Interviewer: The starting design is a nanobody against a bacterial MaoC-like domain-containing protein.

Target: MSKTVVAPNISSLPDLVGTALGPSSWLTVSQSRIDDFARATGDDQWIHVDVERAKRESPFGQTIAHGYLTVSLASTLLPEIFRVEECSHVINYGVEKVRLKEPVYADSRMRLTGEISSVRKVSGGAARIVISLACEVEGARRAVCTAKGIYIYFP

Nanobody: QVQLAESGGGLVQAGGSLRLSCAASGRGSNFNVRGWFRQAPGKERDFVAGILWESGRTYYADSVKGRFTITRDNYKNTLYLQMDSLKPEDTAVYYCKGMNLDLATSRLWEVWGQGTLVTVSS

Backbone model:
């Protein structure tokens, strides 16, 4: 499914509260991607990067992605499920209520779903929008991660 | 003061079954991830099976898939391994592991049991 919810402009955003978003396309959470994130953050704990040790000592029999890598990948996938056409730029203002429910194994496929939770007008014709986000992994029964993304759209 | 006590090991003929138990007790014994591992003579310790305690999601090494079943009893704070269709290659000391894994920070704390010997005769 490649359906993107598209708002024509900022003033139409309040009408979209409650709108379901996604799913996005699948994204592979490769070991190479995990290794890059470990290098970038300095979080190189063996359970993420030591493939051979994980086969022997991980209670999953394999490496897992960092929980925050999962959250971070949502920003890559969000444009696939929601856009605003008449908009100069968007600020990723913050994230709240992050819940990391299950590990994400190396080479899992992940996708994003969401729902527009609230819209609030701010100065200058901009709007602050809260999107409830869920990261889904192929084969998992429930979202592996949920969060509330906070975005500001400027005219 | 956290303790993991394995039981149920012993001698069994090839094709037979055993059930291992691992009772967790003491302060801090509410591990959110648990698993079974084994070490055959002269070999490194290997993963056998794991379980996410809250969700019940399970994981198995390829060598035991379809033959072994990991389960839990939350009330008894006890992990089980049902081992069916046992082979001589399954001979090893089996270890229970409890782990607290913080998915956000990757900090982990783990405790190993003392092990229980399983011998599978041909």
């Amino acid at each position: 499914m490649s359906k993107t919810v598209v708002a024509p402009n900022i003033s139409s955003l309040p009408d979209l509260v409650g709108t379901a978003l996604g799913p996005s396309s699948w994204l592979t959470v490769s070991q190479s991607r995990i290794d890059d994130f470990a290098r970038a953050t300095g979080d190189d704990q063996w359970i993420h990067v030591d493939v051979e040790r994980a086969k022997r000592e991980s209670p999953f029999g394999q490496t897992i992605a960092h929980g925050y890598l999962t959250v971070s990948l949502a920003s890559t996938l969000l444009p696939e499920i929601f856009r605003v056409e008449e908009c100069s730029h968007v600020i990723n203002y913050g994230v709240e209520k992050v819940r990391l429910k299950e590990p994400v194994y190396a080479d899992s496929r992940m996708r994003l779903t969401g729902e527009i939770s609230s819209v609030r007008k701010v100065s200058g014709g901009a709007a602050r929008i809260v999107i409830s986000l869920a990261c889904e992994v192929e084969g998992a029964r429930r979202a592996v991660c949920t969060a509330k993304g906070i975005y500001i759209y400027f005219p | 003061q956290v303790q993991l006590a394995e039981s149920g090991g012993g001698l069994v003929q090839a094709g037979g079954s055993l059930r291992l138990s691992c009772a967790a007790s003491g302060r801090g014994s509410n591990f959110n991830v648990r698993g079974w591992f084994r070490q055959a003579p002269g070999k490194e310790r290997d993963f056998v099976a794991g379980i996410l305690w809250e969700s019940g999601r399970t994981y198995y090494a390829d060598s035991v898939k379809g033959r072994f079943t990991i389960t839990r009893d939350n009330y008894k704070n006890t992990l089980y391994l049902q081992m069916d269709s046992l082979k001589p290659e399954d001979t090893a000391v089996y270890y229970c592991k409890g782990m607290n894994l913080d998915l956000a920070t990757s900090r982990l704390w783990e405790v190993w049991g003392q092990g229980t010997l399983v011998t599978v005769s041909s």

How does it sit?

Designer: Every structure and binding outcome here is predicted rather than measured. Numbering is sequential along each chain, with no antibody scheme. The binder's framework and all three CDR loops gather around the target's Arg56 to Gly61 stretch, especially Pro59 and Phe60. CDR2 also reaches target Glu102, Pro103 and Tyr105, while CDR3 extends to target His48, Gly67 and Tyr68.

Interviewer: Binder Leu108, in CDR3, rests against target Trp46 and Ile47. Does p.Leu108Pro make a better or a worse binder?

Designer: A worse one, by prediction. Proline touches target Gln45 instead, and its ring may restrict the loop's backbone unfavorably.

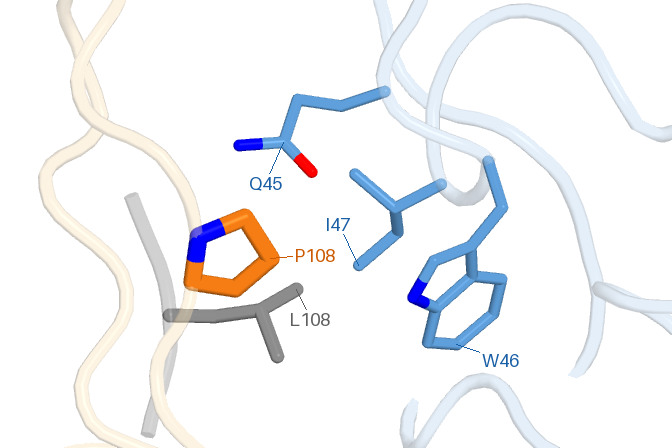
The p.Leu108Pro change is shown with the old side chain gray, the new one orange, and target Gln45, Trp46 and Ile47 blue. Only one of the repeated predictions is pictured each time, with dashes for its possible hydrogen bonds; the description keeps to bonds found in a majority of the models.

Interviewer: Binder Leu52, in CDR2, contacts target Phe60 and Pro103. Does p.Leu52Glu strengthen binding?

Designer: Yes, predicted binding strengthens, and the change is kept. Glutamate retains the Pro103 contact but sits near the target's similarly charged Glu102. Binder Leu108 adds a contact with target Gln45, but the contacts don't readily explain the gain.

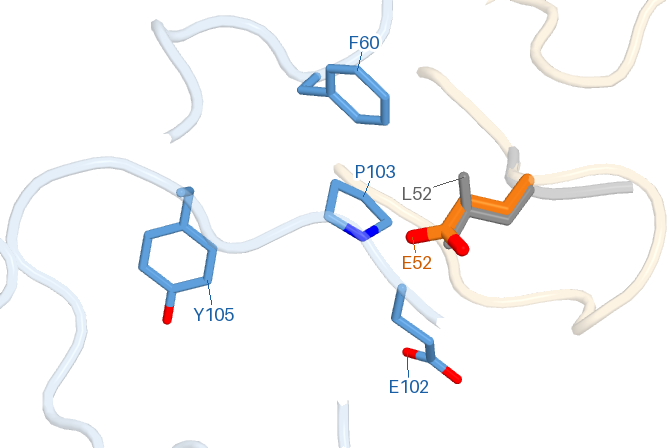
Here p.Leu52Glu appears with target Phe60, Glu102 and Pro103.

Interviewer: Binder Tyr59 touches target Phe60; Met99, target Trp46, Ile47 and Pro59; and Ala104, target Tyr68. Binder Ser106 hydrogen-bonds to target Asp43, Gln45 and His48. How do p.Tyr59Gln, p.Met99Phe, p.Ala104Leu and p.Ser106Glu together rank against the best design so far?

Designer: Below it in predicted binding. The glutamine bonds to target Gln62, the phenylalanine meets target Pro59 and Phe60, and the leucine reaches target Leu100. The glutamate approaches target Asp43, so repulsion may contribute, though no change is isolated.

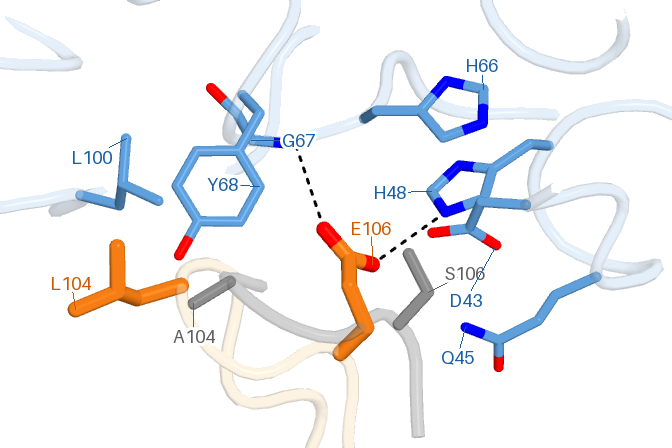
Changes p.Ser106Glu and p.Ala104Leu appear with target Asp43, His48 and Tyr68.

Interviewer: Binder Tyr59, in CDR2, leans on target Phe60. Is the binder better or worse with p.Tyr59Thr?

Designer: Better, as modelled, and this carries forward. Threonine only grazes the target, but binder Phe47 and Arg57 gain hydrogen bonds to the target backbone at Arg56 and Pro103, respectively. A smaller side chain may let its neighbors settle closer.

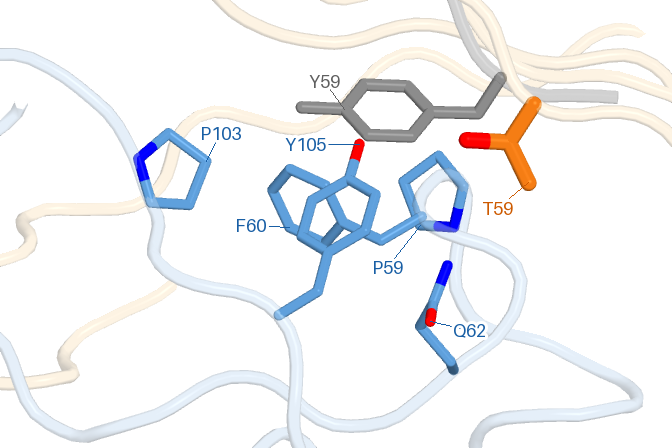
Target Phe60, Gln62 and Tyr105 are drawn around p.Tyr59Thr.

Interviewer: Binder Glu54, in CDR2, has no lasting target contact. Does p.Glu54Asp strengthen binding?

Designer: No, predicted binding stays about the same, so glutamate remains. Aspartate keeps the charge and likewise finds no stable partner.

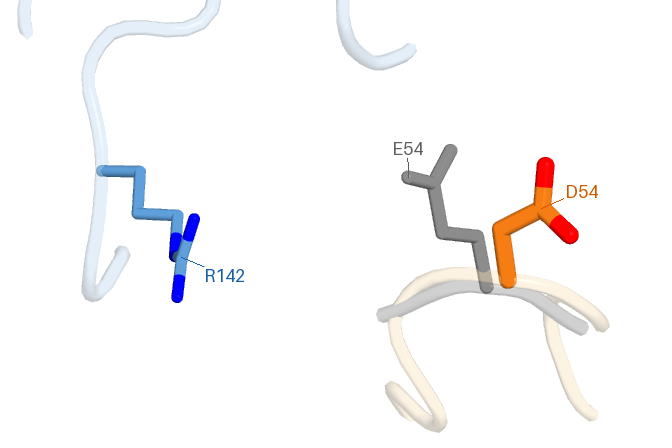
Here p.Glu54Asp appears with target Arg142.

Interviewer: Binder Trp109, in CDR3, also lacks a consistent contact. Where does p.Trp109Arg rank?

Designer: Level with the best design so far in the predictions, and it is not kept. Arginine doesn't engage the target either, which probably explains the tolerance.

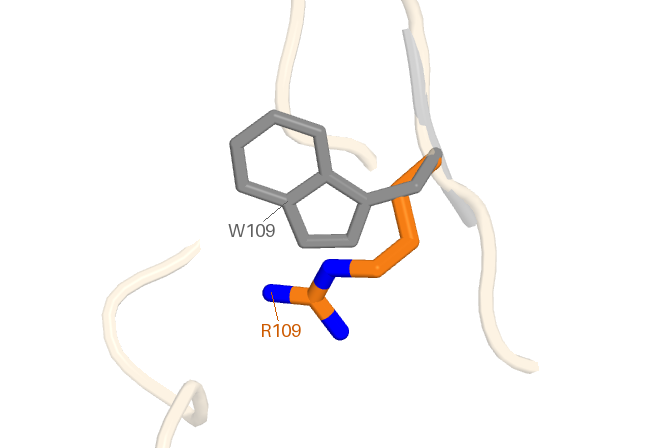
The p.Trp109Arg change has no target residue close enough to draw.

Interviewer: Binder Gly35 and Gly50 brush target Pro59; Ser55, target Glu102; and Thr59, target Phe60, Gln62 and Tyr105. Do p.Gly35Tyr, p.Gly50Ala, p.Ser55Lys and p.Thr59Tyr together make a better or worse binder?

Designer: A far worse one, by prediction, with no reliable placement on the target. Crowding around target Pro59 is plausible, but the four changes can't be separated.

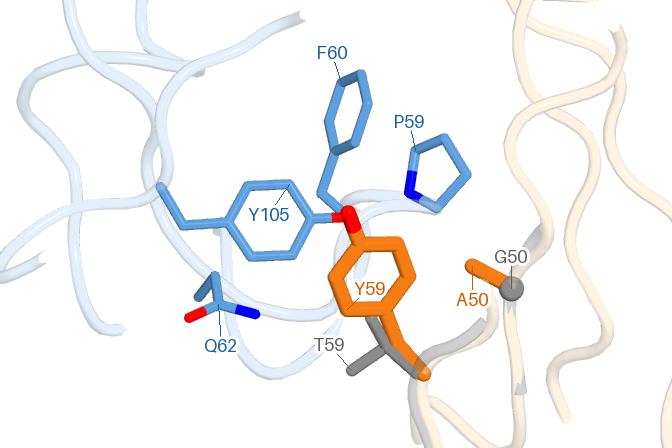
Changes p.Thr59Tyr and p.Gly50Ala are overlaid on the earlier pose beside target Pro59, Phe60 and Tyr105.

Interviewer: Binder Ala104, in CDR3, sits against target Tyr68. Does p.Ala104Asp tighten binding?

Designer: No, computed binding gets weaker. Aspartate still touches that tyrosine, where a charged group may shed water without adequate compensation.

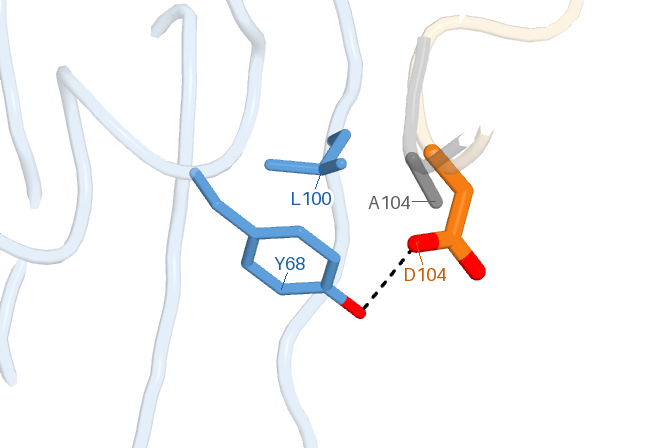
Target Tyr68 and Leu100 are drawn beside p.Ala104Asp.

Interviewer: Binder Gly50, in CDR2, lightly touches target Pro59. How does p.Gly50Leu rank?

Designer: Far below the best design so far, with no trustworthy predicted pose. Glycine's lack of a side chain probably leaves room that the target loop needs.

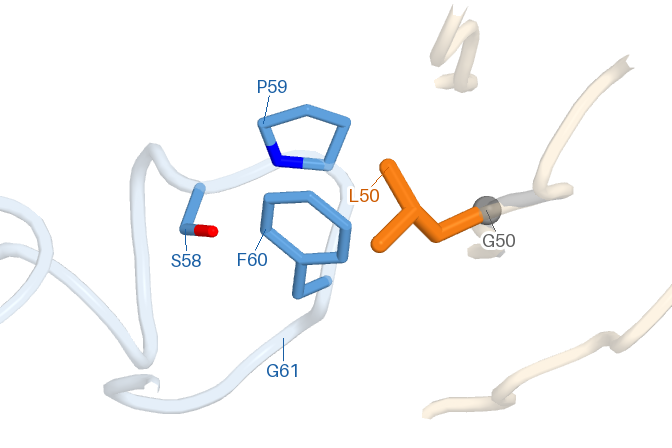
The p.Gly50Leu variant is overlaid on the earlier pose beside target Ser58 to Gly61.

Interviewer: Binder Leu103, in CDR3, nestles against target Leu100, Glu102 and Pro103 and shares a backbone hydrogen bond with target Gly67. Is p.Leu103Ile better or worse?

Designer: Worse, as predicted binding goes. Isoleucine keeps the packing partners but loses the hydrogen bond. Both residues are hydrophobic, so the difference probably lies in shape.

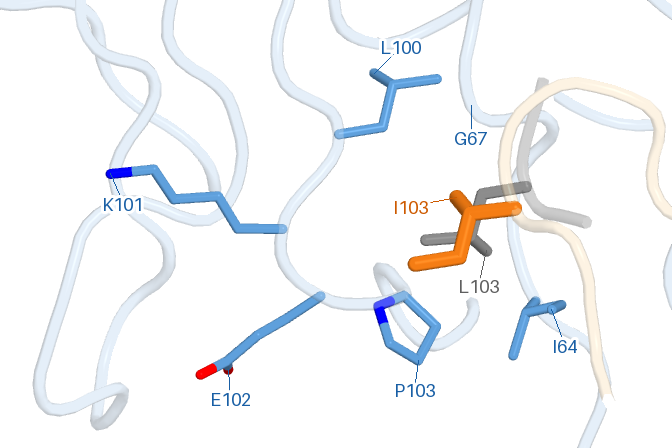
Here p.Leu103Ile appears with target Gly67, Leu100, Glu102 and Pro103.

Interviewer: Binder Lys97 bonds to the backbone of target Glu57, binder Glu110 skims target Trp46 and Arg53, and binder Leu103 and Ser106 sit as described. Do p.Lys97Ser, p.Leu103Phe, p.Ser106Leu and p.Glu110Lys together strengthen binding?

Designer: No, modelled binding gets far weaker. The new lysine takes over the bond to target Glu57, but hydrogen bonds to target Asp43, Gln45, His48 and Gly67 disappear. Those combined losses may loosen CDR3.

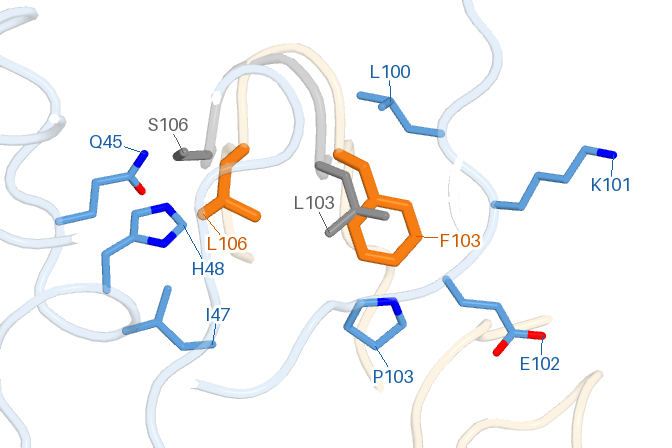
Changes p.Leu103Phe and p.Ser106Leu appear with target Ile47, His48, Leu100 and Pro103.

Interviewer: Binder Arg34 and Gly50 graze target Pro59, binder Leu101 contacts target Phe60, and binder Ser106 has its hydrogen bonds. Where does the combination of p.Arg34Gly, p.Gly50Glu, p.Leu101Tyr and p.Ser106Gly rank?

Designer: Far below the best design so far, and the prediction settles on no dependable pose. Filling the space at binder position 50 may be responsible, though the other changes could contribute.

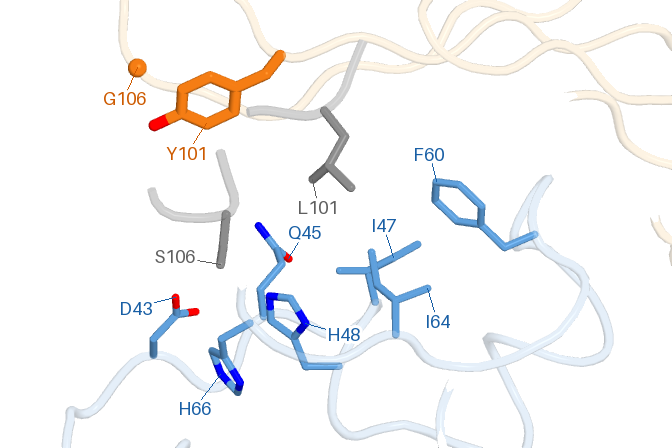
Changes p.Leu101Tyr and p.Ser106Gly are overlaid on the earlier pose near target Asp43, His48 and Phe60.

Interviewer: Binder Glu52 now touches target Phe60 and Pro103 and bonds to target Tyr105, while binder Leu101, Leu103 and Ser106 sit as before. Do p.Glu52Trp, p.Leu101Val, p.Leu103Tyr and p.Ser106His make a better or worse binder?

Designer: A far worse one, by prediction. Tryptophan keeps only target Phe60, valine shifts to target Ile47, and tyrosine finds no stable contact. Histidine retains just the backbone bond with target Gln45. Several anchors seem to weaken together.

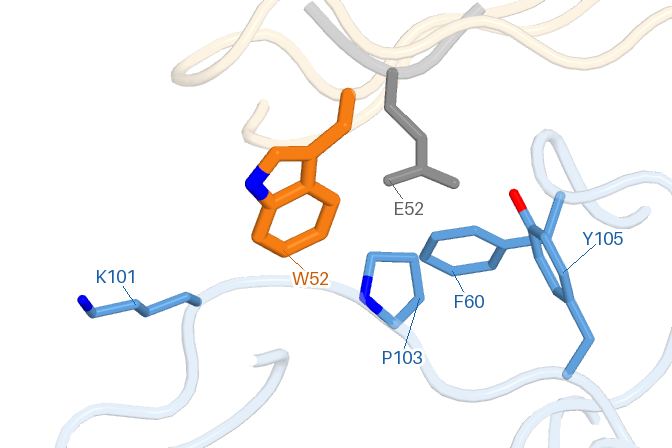
Target Phe60, Pro103 and Tyr105 are drawn around p.Glu52Trp.

Interviewer: Binder Gly35, in CDR1, just reaches target Pro59. Does p.Gly35Asn strengthen binding?

Designer: No, expected binding is far weaker, and no convincing pose emerges. Even a modest side chain may obstruct the target loop here.

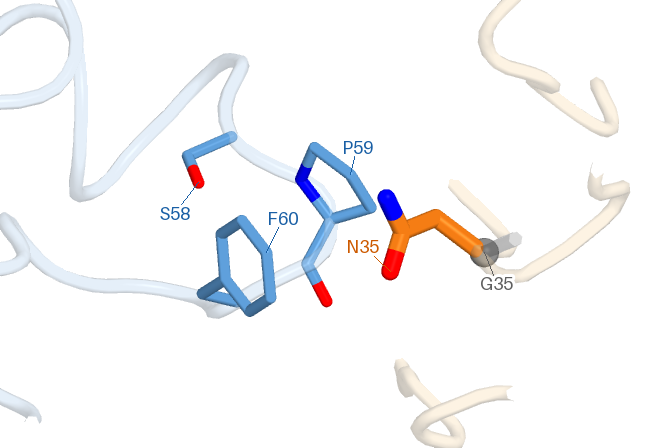
The p.Gly35Asn variant is overlaid on the earlier pose beside target Ser58, Pro59 and Phe60.

Interviewer: Back at binder Leu103, with its packing and its bond to target Gly67, how does p.Leu103Phe rank alone?

Designer: Below the best design so far, as computed. The ring adds target Lys101 to the contacts, but the backbone bond goes, as with isoleucine. Fit apparently matters more than extra hydrophobic surface.

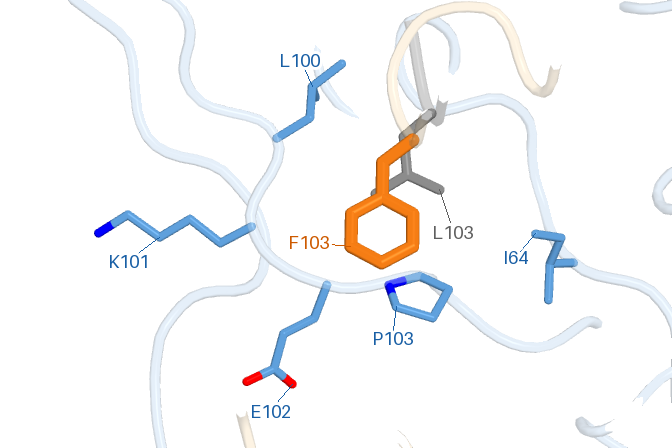
Here p.Leu103Phe appears with target Leu100 to Pro103.

Interviewer: Binder Glu52 bonds to target Tyr105 near target Glu102, and binder Lys97 to target Glu57. Binder Leu101 touches target Phe60, and Leu108 lies along target Gln45 to Ile47. Are p.Glu52Leu, p.Lys97Tyr, p.Leu101Met and p.Leu108Gly together better or worse?

Designer: Better in predicted binding, and all four are kept. The restored leucine contacts target Phe60, Glu102 and Pro103, tyrosine meets target Pro59, methionine holds target Phe60, and glycine loses contact. Binder Ser55 gains a bond to target Glu102. Aromatic packing against proline and relief of charge repulsion may help, but no single change can take the credit.

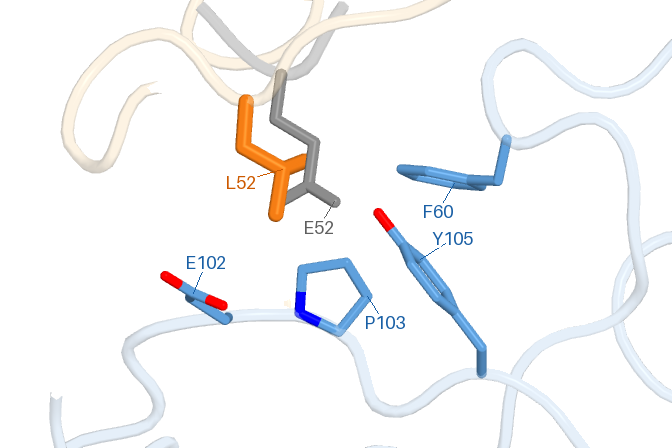
Target Phe60, Glu102, Pro103 and Tyr105 are drawn around p.Glu52Leu.

Interviewer: Binder Glu54 now forms a salt bridge with target Arg142, and binder Thr59 bonds to target Phe60's backbone. Binder Met101 touches target Phe60, and Arg107 touches target Gln45. Do p.Glu54Asp, p.Thr59Tyr, p.Met101Ile and p.Arg107Ala strengthen binding?

Designer: No, predicted binding gets far weaker. Isoleucine keeps its partner, but the salt bridge and the arginine's contact vanish. Tyrosine bonds to the backbone of target Pro59, which binder Val33 no longer touches. Lost contacts and a shifted loop may both matter.

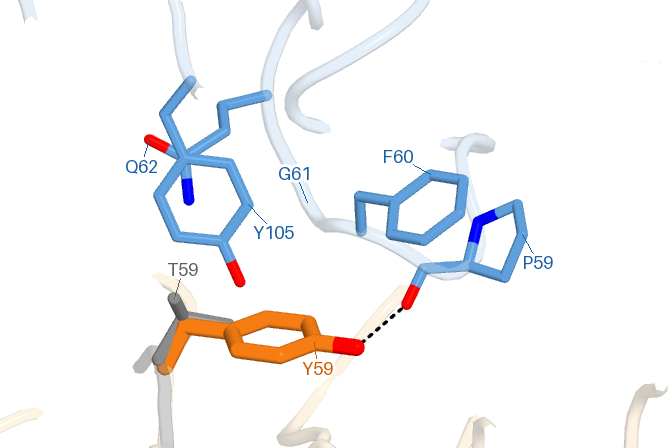
Here p.Thr59Tyr appears with target Pro59, Phe60 and Tyr105.

Interviewer: Binder Leu52 contacts target Phe60, Glu102 and Pro103, while binder Thr59, Met101 and Ala104 sit as described. How do p.Leu52Gln, p.Thr59Tyr, p.Met101Ile and p.Ala104Leu rank together?

Designer: Far below the best design so far, by prediction. Glutamine keeps only target Pro103, although the new leucine adds target Gly67 and Leu100. The same rearrangement around target Pro59 recurs, casting suspicion on the two changes shared with the previous round without isolating either.

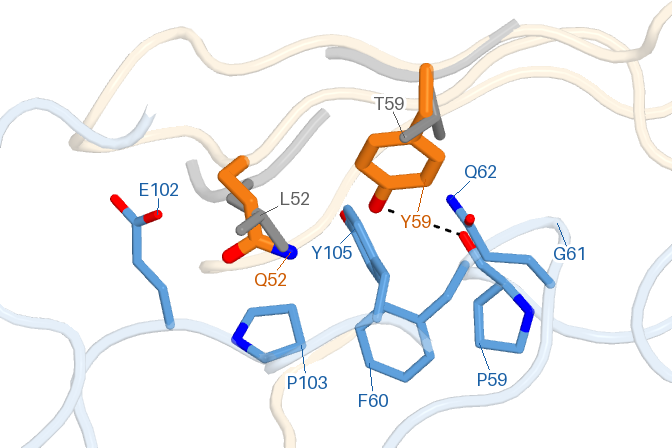
Changes p.Thr59Tyr and p.Leu52Gln appear with target Pro59, Phe60 and Pro103.

Interviewer: Which design is best overall?

Designer: The one carrying p.Tyr59Thr, p.Lys97Tyr, p.Leu101Met and p.Leu108Gly, with position 52 back to leucine. It is predicted to bind far better than the start, with a confidently modelled interface.

Its sequence is: QVQLAESGGGLVQAGGSLRLSCAASGRGSNFNVRGWFRQAPGKERDFVAGILWESGRTTYADSVKGRFTITRDNYKNTLYLQMDSLKPEDTAVYYCYGMNMDLATSRGWEVWGQGTLVTVSS

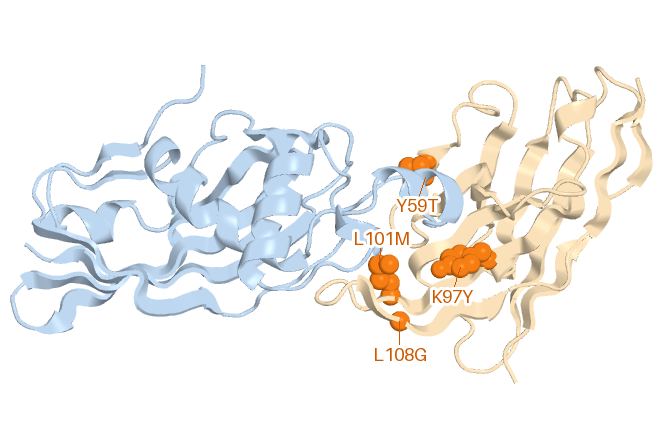
The final complex shows the target in pale blue and the binder in pale orange, with side chains that differ from the start as orange spheres.

Interviewer: What does this target want from a binder?

Designer: The predictions favor a hydrophobic cradle for target Pro59 and Phe60, built from binder Val33, Phe37, Phe47, Tyr97 and Met101, with Gly35 and Gly50 apparently leaving room. They prefer compact threonine to tyrosine at binder position 59, while position 52 takes leucine or glutamate depending on context.

In CDR3 they favor Leu103 against target Leu100 and Glu102, and small, neutral Ala104 against target Tyr68. Polar support comes from binder Ser106 to target His48, binder Ser55 and Arg57 to target Glu102, and binder Glu54 to target Arg142, though their separate worth is unresolved.

On the binder, they disfavor larger residues at 35 and 50 most sharply, along with isoleucine or phenylalanine at 103, aspartate at 104 and proline at 108.